# Side-chain substitutions in a minibinder against 8816_t:CDS:1

The target was 8816_t:CDS:1, from Glomeromycetes.

Target sequence: MVNIIEKQQENKELLNEIELLKQQLADKDRELNDYKNTEVNEQEEAEFKQNATERIHQMLVEMRNSLMHDYNWKEKENLEEVVERIVIDHFESTELATDLLKD

Starting binder sequence: SSDDEKRERRKKRRLKILKKAIASILYKLMRIVKNILDESSDDDGDPDSDEEILEKILDAIGDLASLAAEILADAVDEEEEELEEEEEEEE

Co-folded model of the target and the binder:
């Protein structure tokens, strides 16, 4: 027959161990959640950079096409002024940030 | 709510980054165009035709488009430096 005092001591030690394991599990759950949140933020930032890069690239291609098609060689326009106008028109008329800031 | 304020700050940060990238592109493009035109005007012998000058400018725009990722990365780094400076000023 097991000594009741020895069983009570063993139960106290087991309860302390259970409480320690619960705390360790909670600590691990917080650590895992922190890693997951960090990964999501990095993915969102990478998507922003990719989308912004593609939009900037597209805008520059459109400006190049506009310059190639709109320059009037017969009137001998000042190339610097034509380039400046095309650049300003594309930046002012384009709401680049609006599409990239939609959530 | 806190979620709305966080979302608004993220939008403002991204807008600042885009404005820095666009300003950098504009500055680089206008400087390149000016250099192309100055070199064509100062070159003795065979000055470039208008078609040759235009082709150089179109090529420069294409080169800038290829650098879009690097230009954006530089703008992100600049915005991070400004954010760090703002945090220091609150002390």
């Amino acid at each position: 027959m097991v000594n009741i005092i020895e069983k009570q001591q063993e139960n106290k030690e087991l309860l302390n161990e259970i409480e320690l394991l619960k705390q360790q599990l909670a600590d691990k759950d917080r650590e895992l959640n922190d890693y997951k949140n960090t990964e999501v933020n990095e993915q969102e930032e990478a998507e922003f950079k990719q989308n912004a890069t593609e939009r900037i690239h597209q805008m520059l291609v459109e400006m190049r096409n506009s310059l190639m098609h709109d320059y009037n060689w017969k009137e001998k326009e000042n190339l610097e002024e034509v380039v400046e106008r095309i650049v300003i028109d594309h930046f002012e008329s384009t709401e680049l940030a609006t599409d990239l800031l939609k959530d | 709510s806190s979620d709305d304020e966080k979302r608004e700050r993220r939008k403002k940060r991204r807008l600042k980054i885009l404005k820095k990238a666009i300003a950098s592109i504009l500055y680089k493009l206008m400087r390149i165009v000016k250099n192309i035109l100055d070199e064509s005007s100062d070159d003795d012998g065979d000055p470039d035709s208008d078609e040759e000058i235009l082709e150089k400018i179109l090529d420069a725009i294409g080169d800038l488009a290829s650098l879009a990722a690097e230009i954006l990365a530089d703008a992100v780094d600049e915005e991070e430096e400004e954010l760090e400076e703002e945090e220091e000023e609150e002390e």

All structures and outcomes described here were computed with a structural model and remain unverified by experiment.

## The first helix against target residues L79 to F91

The first step changed L to K at position 26, where the binder's leucine had rested against target V87 and F91. Predicted affinity was higher, and the variant became the current lead. The lysine kept only the F91 contact, and a salt bridge from binder R10 to target D103 disappeared. These contacts did not explain the gain, although a charged tip may suit a surface bordered by glutamates.

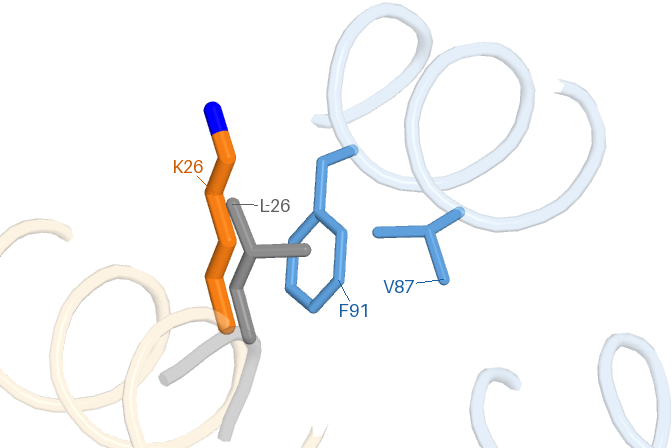
L to K at position 26 beside target V87 and F91, with the old side chain gray, the new one orange and target residues blue. These views use one predicted model apiece and draw its polar contacts as dashes; only those that persist from model to model count as bonds in the text.

Next came L to F at position 37, whose leucine touched target E80 in the current lead. The substitution was expected to enhance affinity and was carried forward. The ring reached target L79 and V83 as well as E80, probably covering more nonpolar surface than leucine could. Elsewhere, binder K26 formed a salt bridge with target E95.

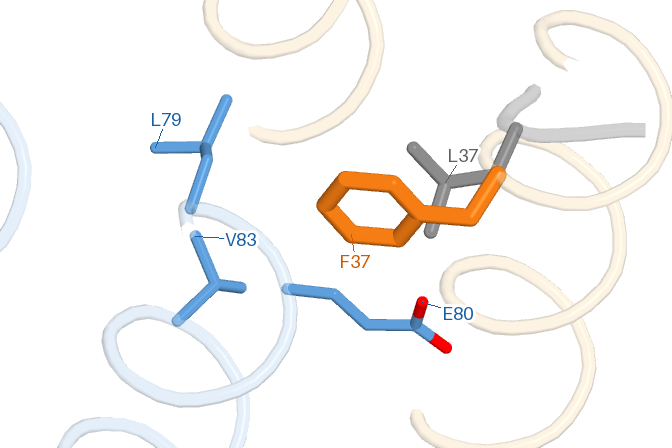
L to F at position 37, with target L79, E80 and V83.

## The surfaces around target I56 and F91

Step 3 substituted A to P at position 69, in the binder's second helix, where alanine only grazed target T53. The variant performed about as well in silico, so the current lead stood. Proline sat more firmly against T53, but binder A65 and A68 lost their contacts with target L60 and I56, which may have offset that closer fit.

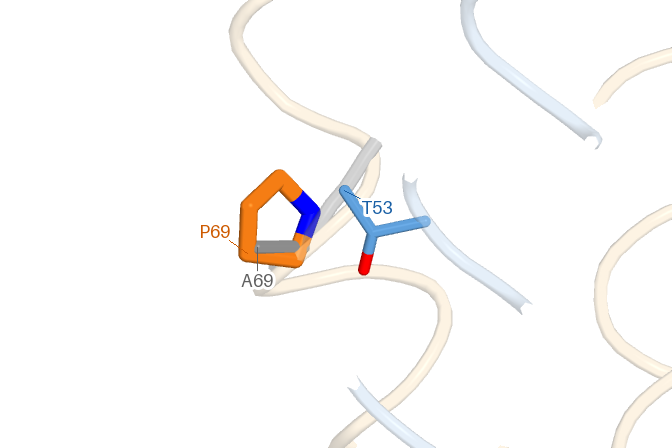
A to P at position 69, with target T53.

In step 4, L to Y at position 18 replaced a side chain lying among target F48, A52, I56 and T98. Predicted affinity was essentially unchanged, and the substitution was not kept. Tyrosine retained A52 and I56, exchanged the others for R55, T94 and L100, and formed a hydrogen bond to the T94 backbone. The bridge from binder K26 to target E95 was lost, so gains and losses perhaps balanced.

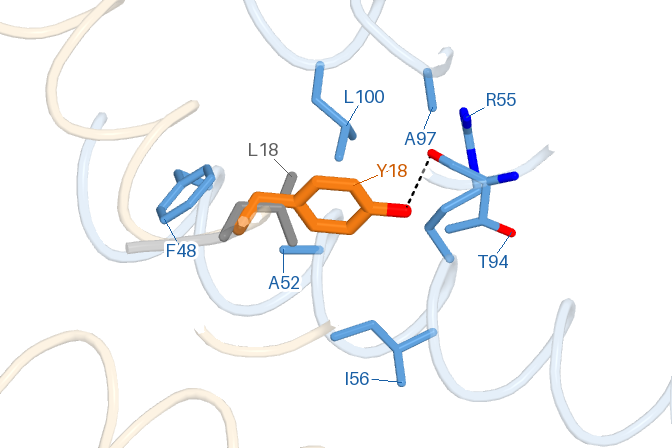
L to Y at position 18, with target residues including F48, R55, I56 and T94.

Step 5 made the substitution K to I at position 26, where lysine touched target F91 and paired with E95. This was predicted to be strongly harmful and was discarded. Isoleucine still met F91 but could not form the salt bridge. Since leucine had also underperformed lysine, the site appeared to prefer a flexible, charged side chain to a branched hydrophobic one. The bridge alone was an incomplete explanation, having been absent when lysine first helped and lost without evident cost in step 4.

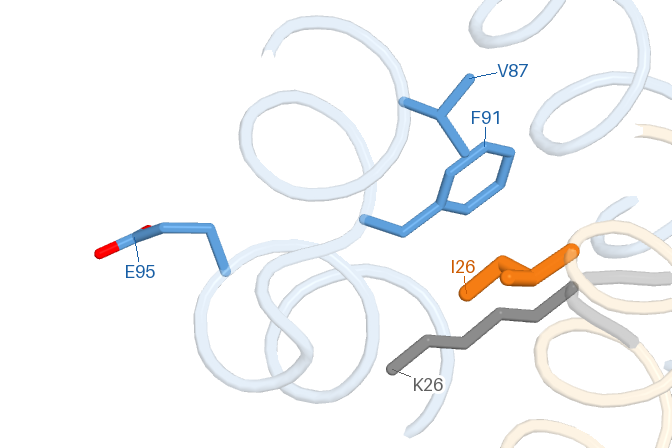
K to I at position 26, with target V87, F91 and E95.

Step 6 combined L to Y at position 18, K to R at position 34, D to Q at position 50 and A to K at position 65. Binder L18 had touched target F48, A52, I56 and T98, while K34 had no lasting contact, D50 met target L79 and A65 met target L60. The combination was more likely to bind, by the model, and became the current lead.

Binder Y18 lay against target A52, R55 and I56 and hydrogen-bonded to T94, R34 brushed target E80, and Q50 stayed on L79. Binder K65 stretched across target H57, L60 and V61, with a backbone hydrogen bond to H57, while binder I22 gained target F91, T94 and E95. The broader coverage plausibly helped, but no single substitution could be credited, and tyrosine alone had been neutral.

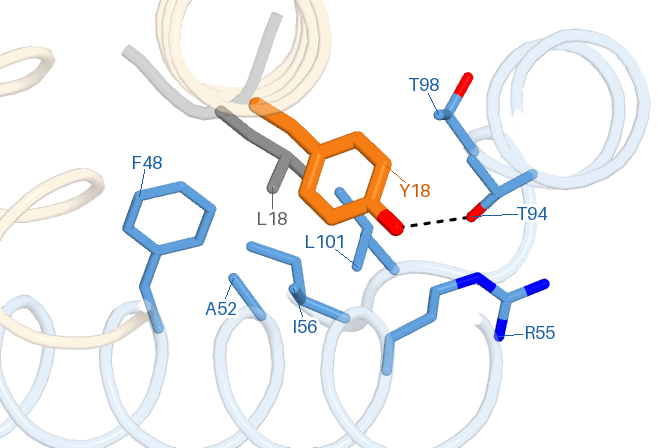
L to Y at position 18 in step 6, with target residues including A52, R55, I56 and T94.

Step 7 introduced I to L at position 22, V to I at position 33, K to Y at position 65 and A to G at position 69. Binder I22 had touched target F91, T94 and E95, and K65 had spanned target H57, L60 and V61. Binder V33 had only skimmed target V83 and E84, as A69 had T53. The set was predicted to be harmless but no improvement, and was left behind. Binder L22 and Y65 reproduced the earlier contacts, and I33 settled against V83. Binder Y18 lost its hydrogen bond to T94, suggesting that this bond was not essential.

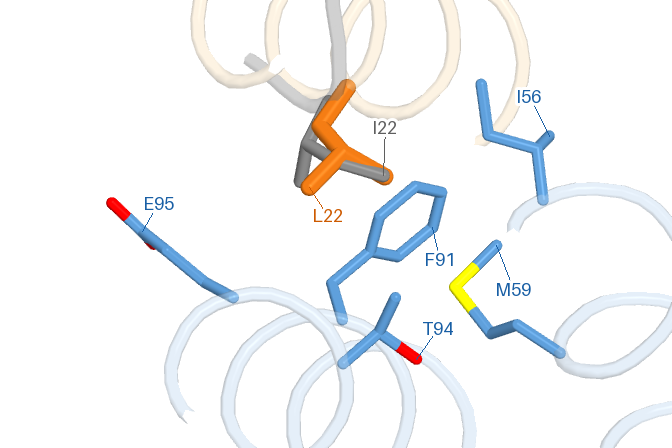
I to L at position 22 in step 7, with target residues including F91, T94 and E95.

## The binder's loop and first helix

Step 8 changed D to T at position 46, a loop residue with no persistent target contact. Predicted affinity stayed level, and the current lead was retained. Threonine likewise made no lasting contact, so the loss of charge probably went unfelt at the interface.

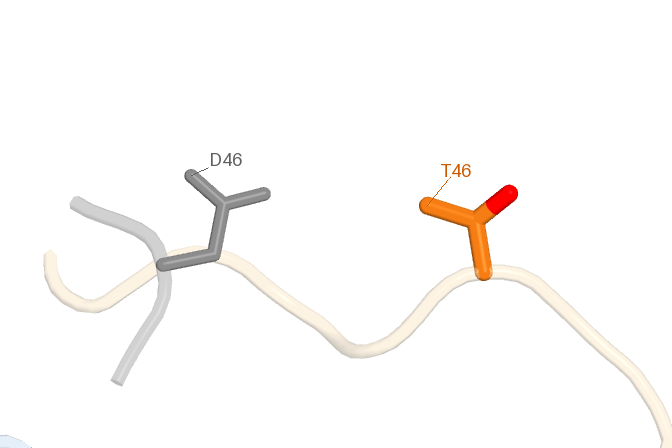
D to T at position 46, with the old binder overlaid on the new pose and no target residue near enough to draw.

Step 9 isolated I to L at position 22, where isoleucine contacted target F91, T94 and E95. The model found this variant about as likely to bind, and it was not adopted. Leucine touched the same residues, suggesting that the site accepted either branching pattern at this size.

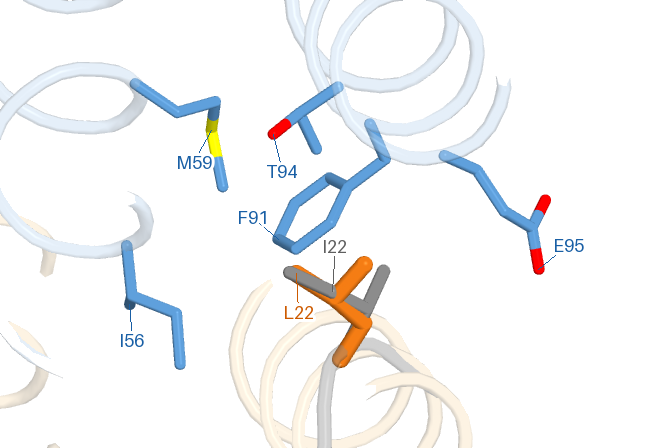
I to L at position 22 alone, with target I56, M59, F91, T94 and E95.

Step 10 brought together Y to F at position 18, I to V at position 22, F to M at position 37 and L to T at position 54. Binder Y18 had engaged target A52, R55, I56 and T94, and I22 had met target F91, T94 and E95. Binder F37 had covered target L79, E80 and V83, and L54 target L67 and Y71. The variant underperformed by a wide margin in silico and was dropped.

Binder F18 stayed in place without the hydrogen bond, V22 kept only F91, M37 lost V83, and T54 exchanged its partners for target W73. Thinner nonpolar contact at several sites was a likely cause, though the blame could not be apportioned.

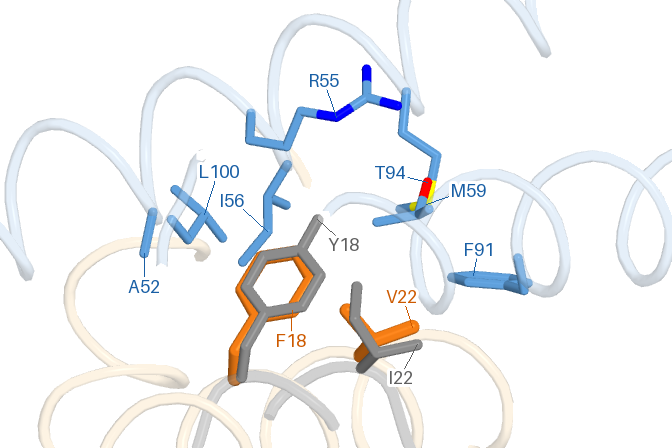
Y to F at position 18 and I to V at position 22, with target residues including I56, F91 and T94.

In step 11, V to I at position 33 enlarged a residue that lightly touched target V83 and E84. No appreciable effect on affinity was expected, and the current lead remained. Isoleucine lay against target V83 and V87, so there seemed to be room for an extra carbon but little reward for it.

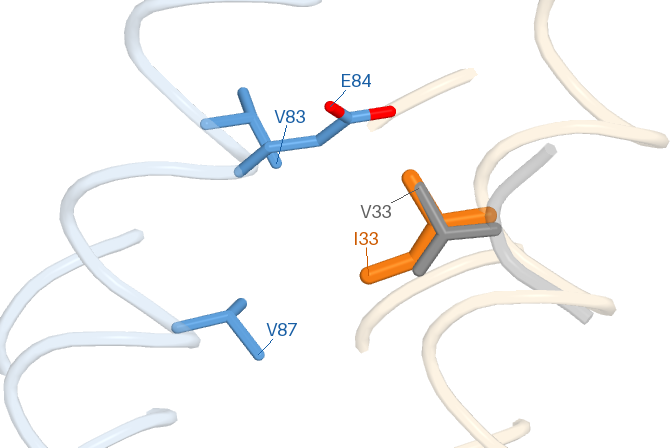
V to I at position 33, with target V83, E84 and V87.

## The binder's second helix

Step 12 reversed a charge with E to R at position 51, where glutamate had no sustained contact with the target. The substitution was predicted to be neutral and was not retained. Arginine found no partner either, which probably explained the indifference.

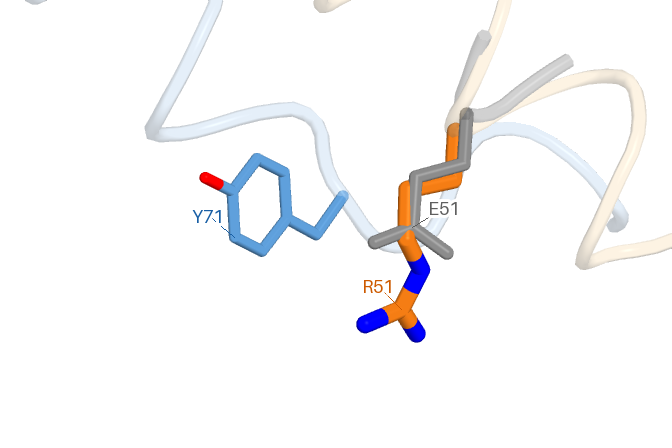
E to R at position 51, with target Y71.

Step 13 repeated A to P at position 69, now on the lead from step 6, whose alanine still just reached target T53. Predicted affinity again held steady, and alanine stayed. Proline made only glancing contact with target T53 and H57. It usually disrupts helices, so its apparent tolerance here deserved caution.

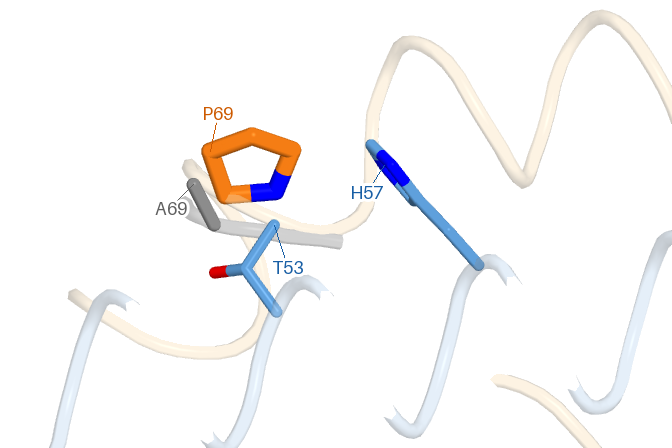
A to P at position 69 in step 13, with target T53 and H57.

Step 14 substituted E to Q at position 51, removing the charge of the same unpartnered glutamate. The variant matched the current lead in silico without displacing it. Glutamine also stayed clear of the target, and the similar results for negative, positive and neutral side chains implied that charge mattered little here.

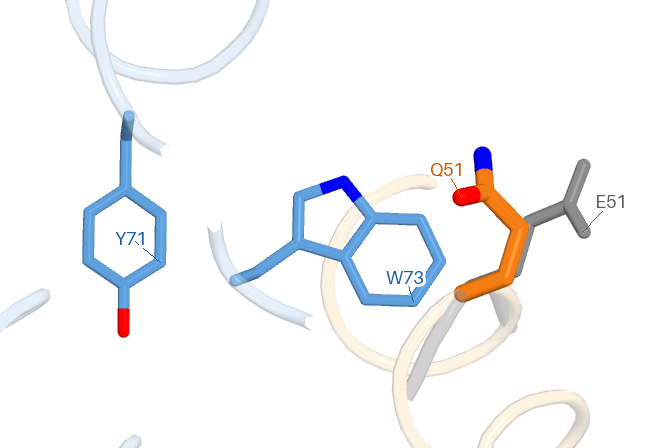
E to Q at position 51, with target Y71 and W73.

## The hydrophobic face around target V83

Step 15 changed F to Y at position 37, where the ring covered target L79, E80 and V83. This was expected to reduce affinity, so phenylalanine was kept. Tyrosine held L79 and E80 but lost V83, perhaps because accommodating its hydroxyl displaced the ring. Leucine and methionine had also missed V83, consistent with that contact contributing to the advantage of phenylalanine.

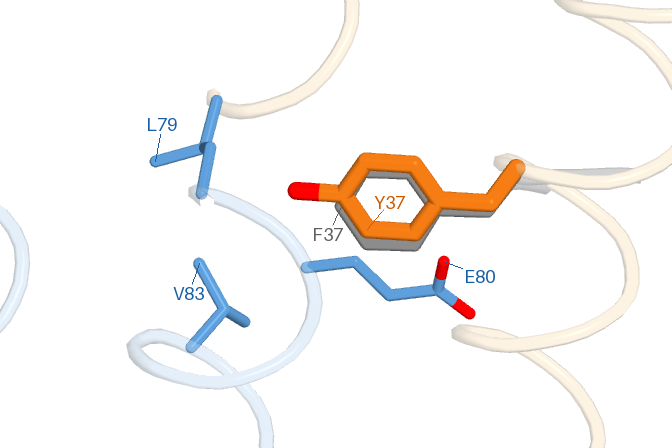
F to Y at position 37, with target L79, E80 and V83.

Step 16 combined I to G at position 22, L to Y at position 29, L to E at position 64 and V to A at position 76. Binder I22 had contacted target F91, T94 and E95, and L29 target M63, V87 and F91. Binder L64 had grazed target L60, and V76 had leaned on target K49. Predicted affinity was much lower, and the variant was rejected.

The binder moved on the target. Its G22 and A76 made only faint contacts, Y29 met M63 and V83 in place of the old trio, and E64 formed a salt bridge with target R64. Shrinking some side chains while enlarging another probably spoiled the fit beyond what the bridge could repay, although no substitution was isolated.

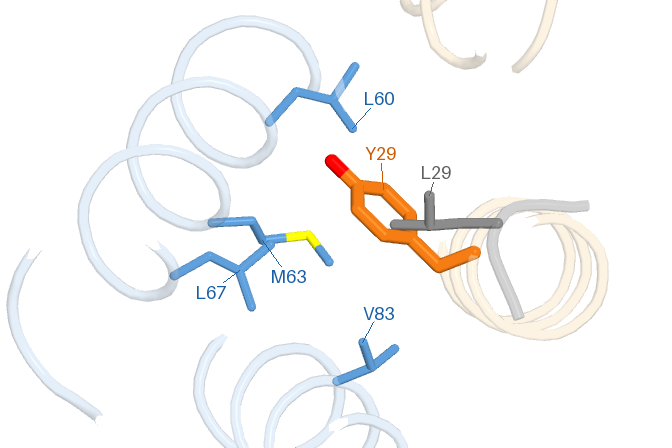
L to Y at position 29, with the old binder overlaid on the new pose and target L60, M63, L67 and V83.

## The interface as a whole

The best design was the lead from step 6, with a confidently modelled interface and a predicted affinity far above that of the start. It carried Y18, K26, R34, F37, Q50 and K65.

Final binder sequence: SSDDEKRERRKKRRLKIYKKAIASIKYKLMRIVRNIFDESSDDDGDPDSQEEILEKILDAIGDLKSLAAEILADAVDEEEEELEEEEEEEE

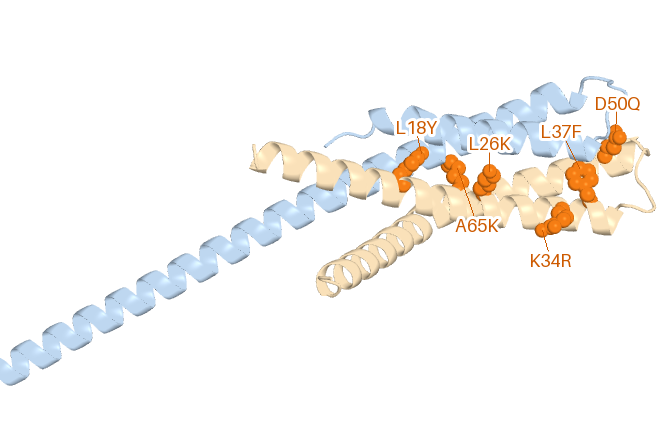
The final complex, with the target pale blue, the binder pale orange and side chains that differ from the start as orange spheres.

The predictions favored two helices covering a long, largely hydrophobic face of the target. The clearest preferences were for phenylalanine at binder position 37, against target L79, E80 and V83, and lysine at position 26, beside target F91 and near E95. Position 22 accepted isoleucine or leucine. Binder Y18, over target I56, and K65, across target H57 to V61, belonged to a favorable combination, though neither was shown to help alone.

Nonpolar contact also came from binder I25, L29 and M30 on target I56, M63, V87, I88 and F91, and from binder L54, L58 and I61 on target L60, M63, L67, M68 and Y71. None was varied singly, so their importance was inferred mainly from the structure. The substitutions tried at binder positions 33, 46, 51 and 69 made little predicted difference.

The model disfavored leucine or isoleucine at position 26, leucine or tyrosine at position 37, and combinations that cut back several hydrophobic contacts, including the one at position 22. It favored keeping that nonpolar fit intact, and an added salt bridge did not make up for its loss.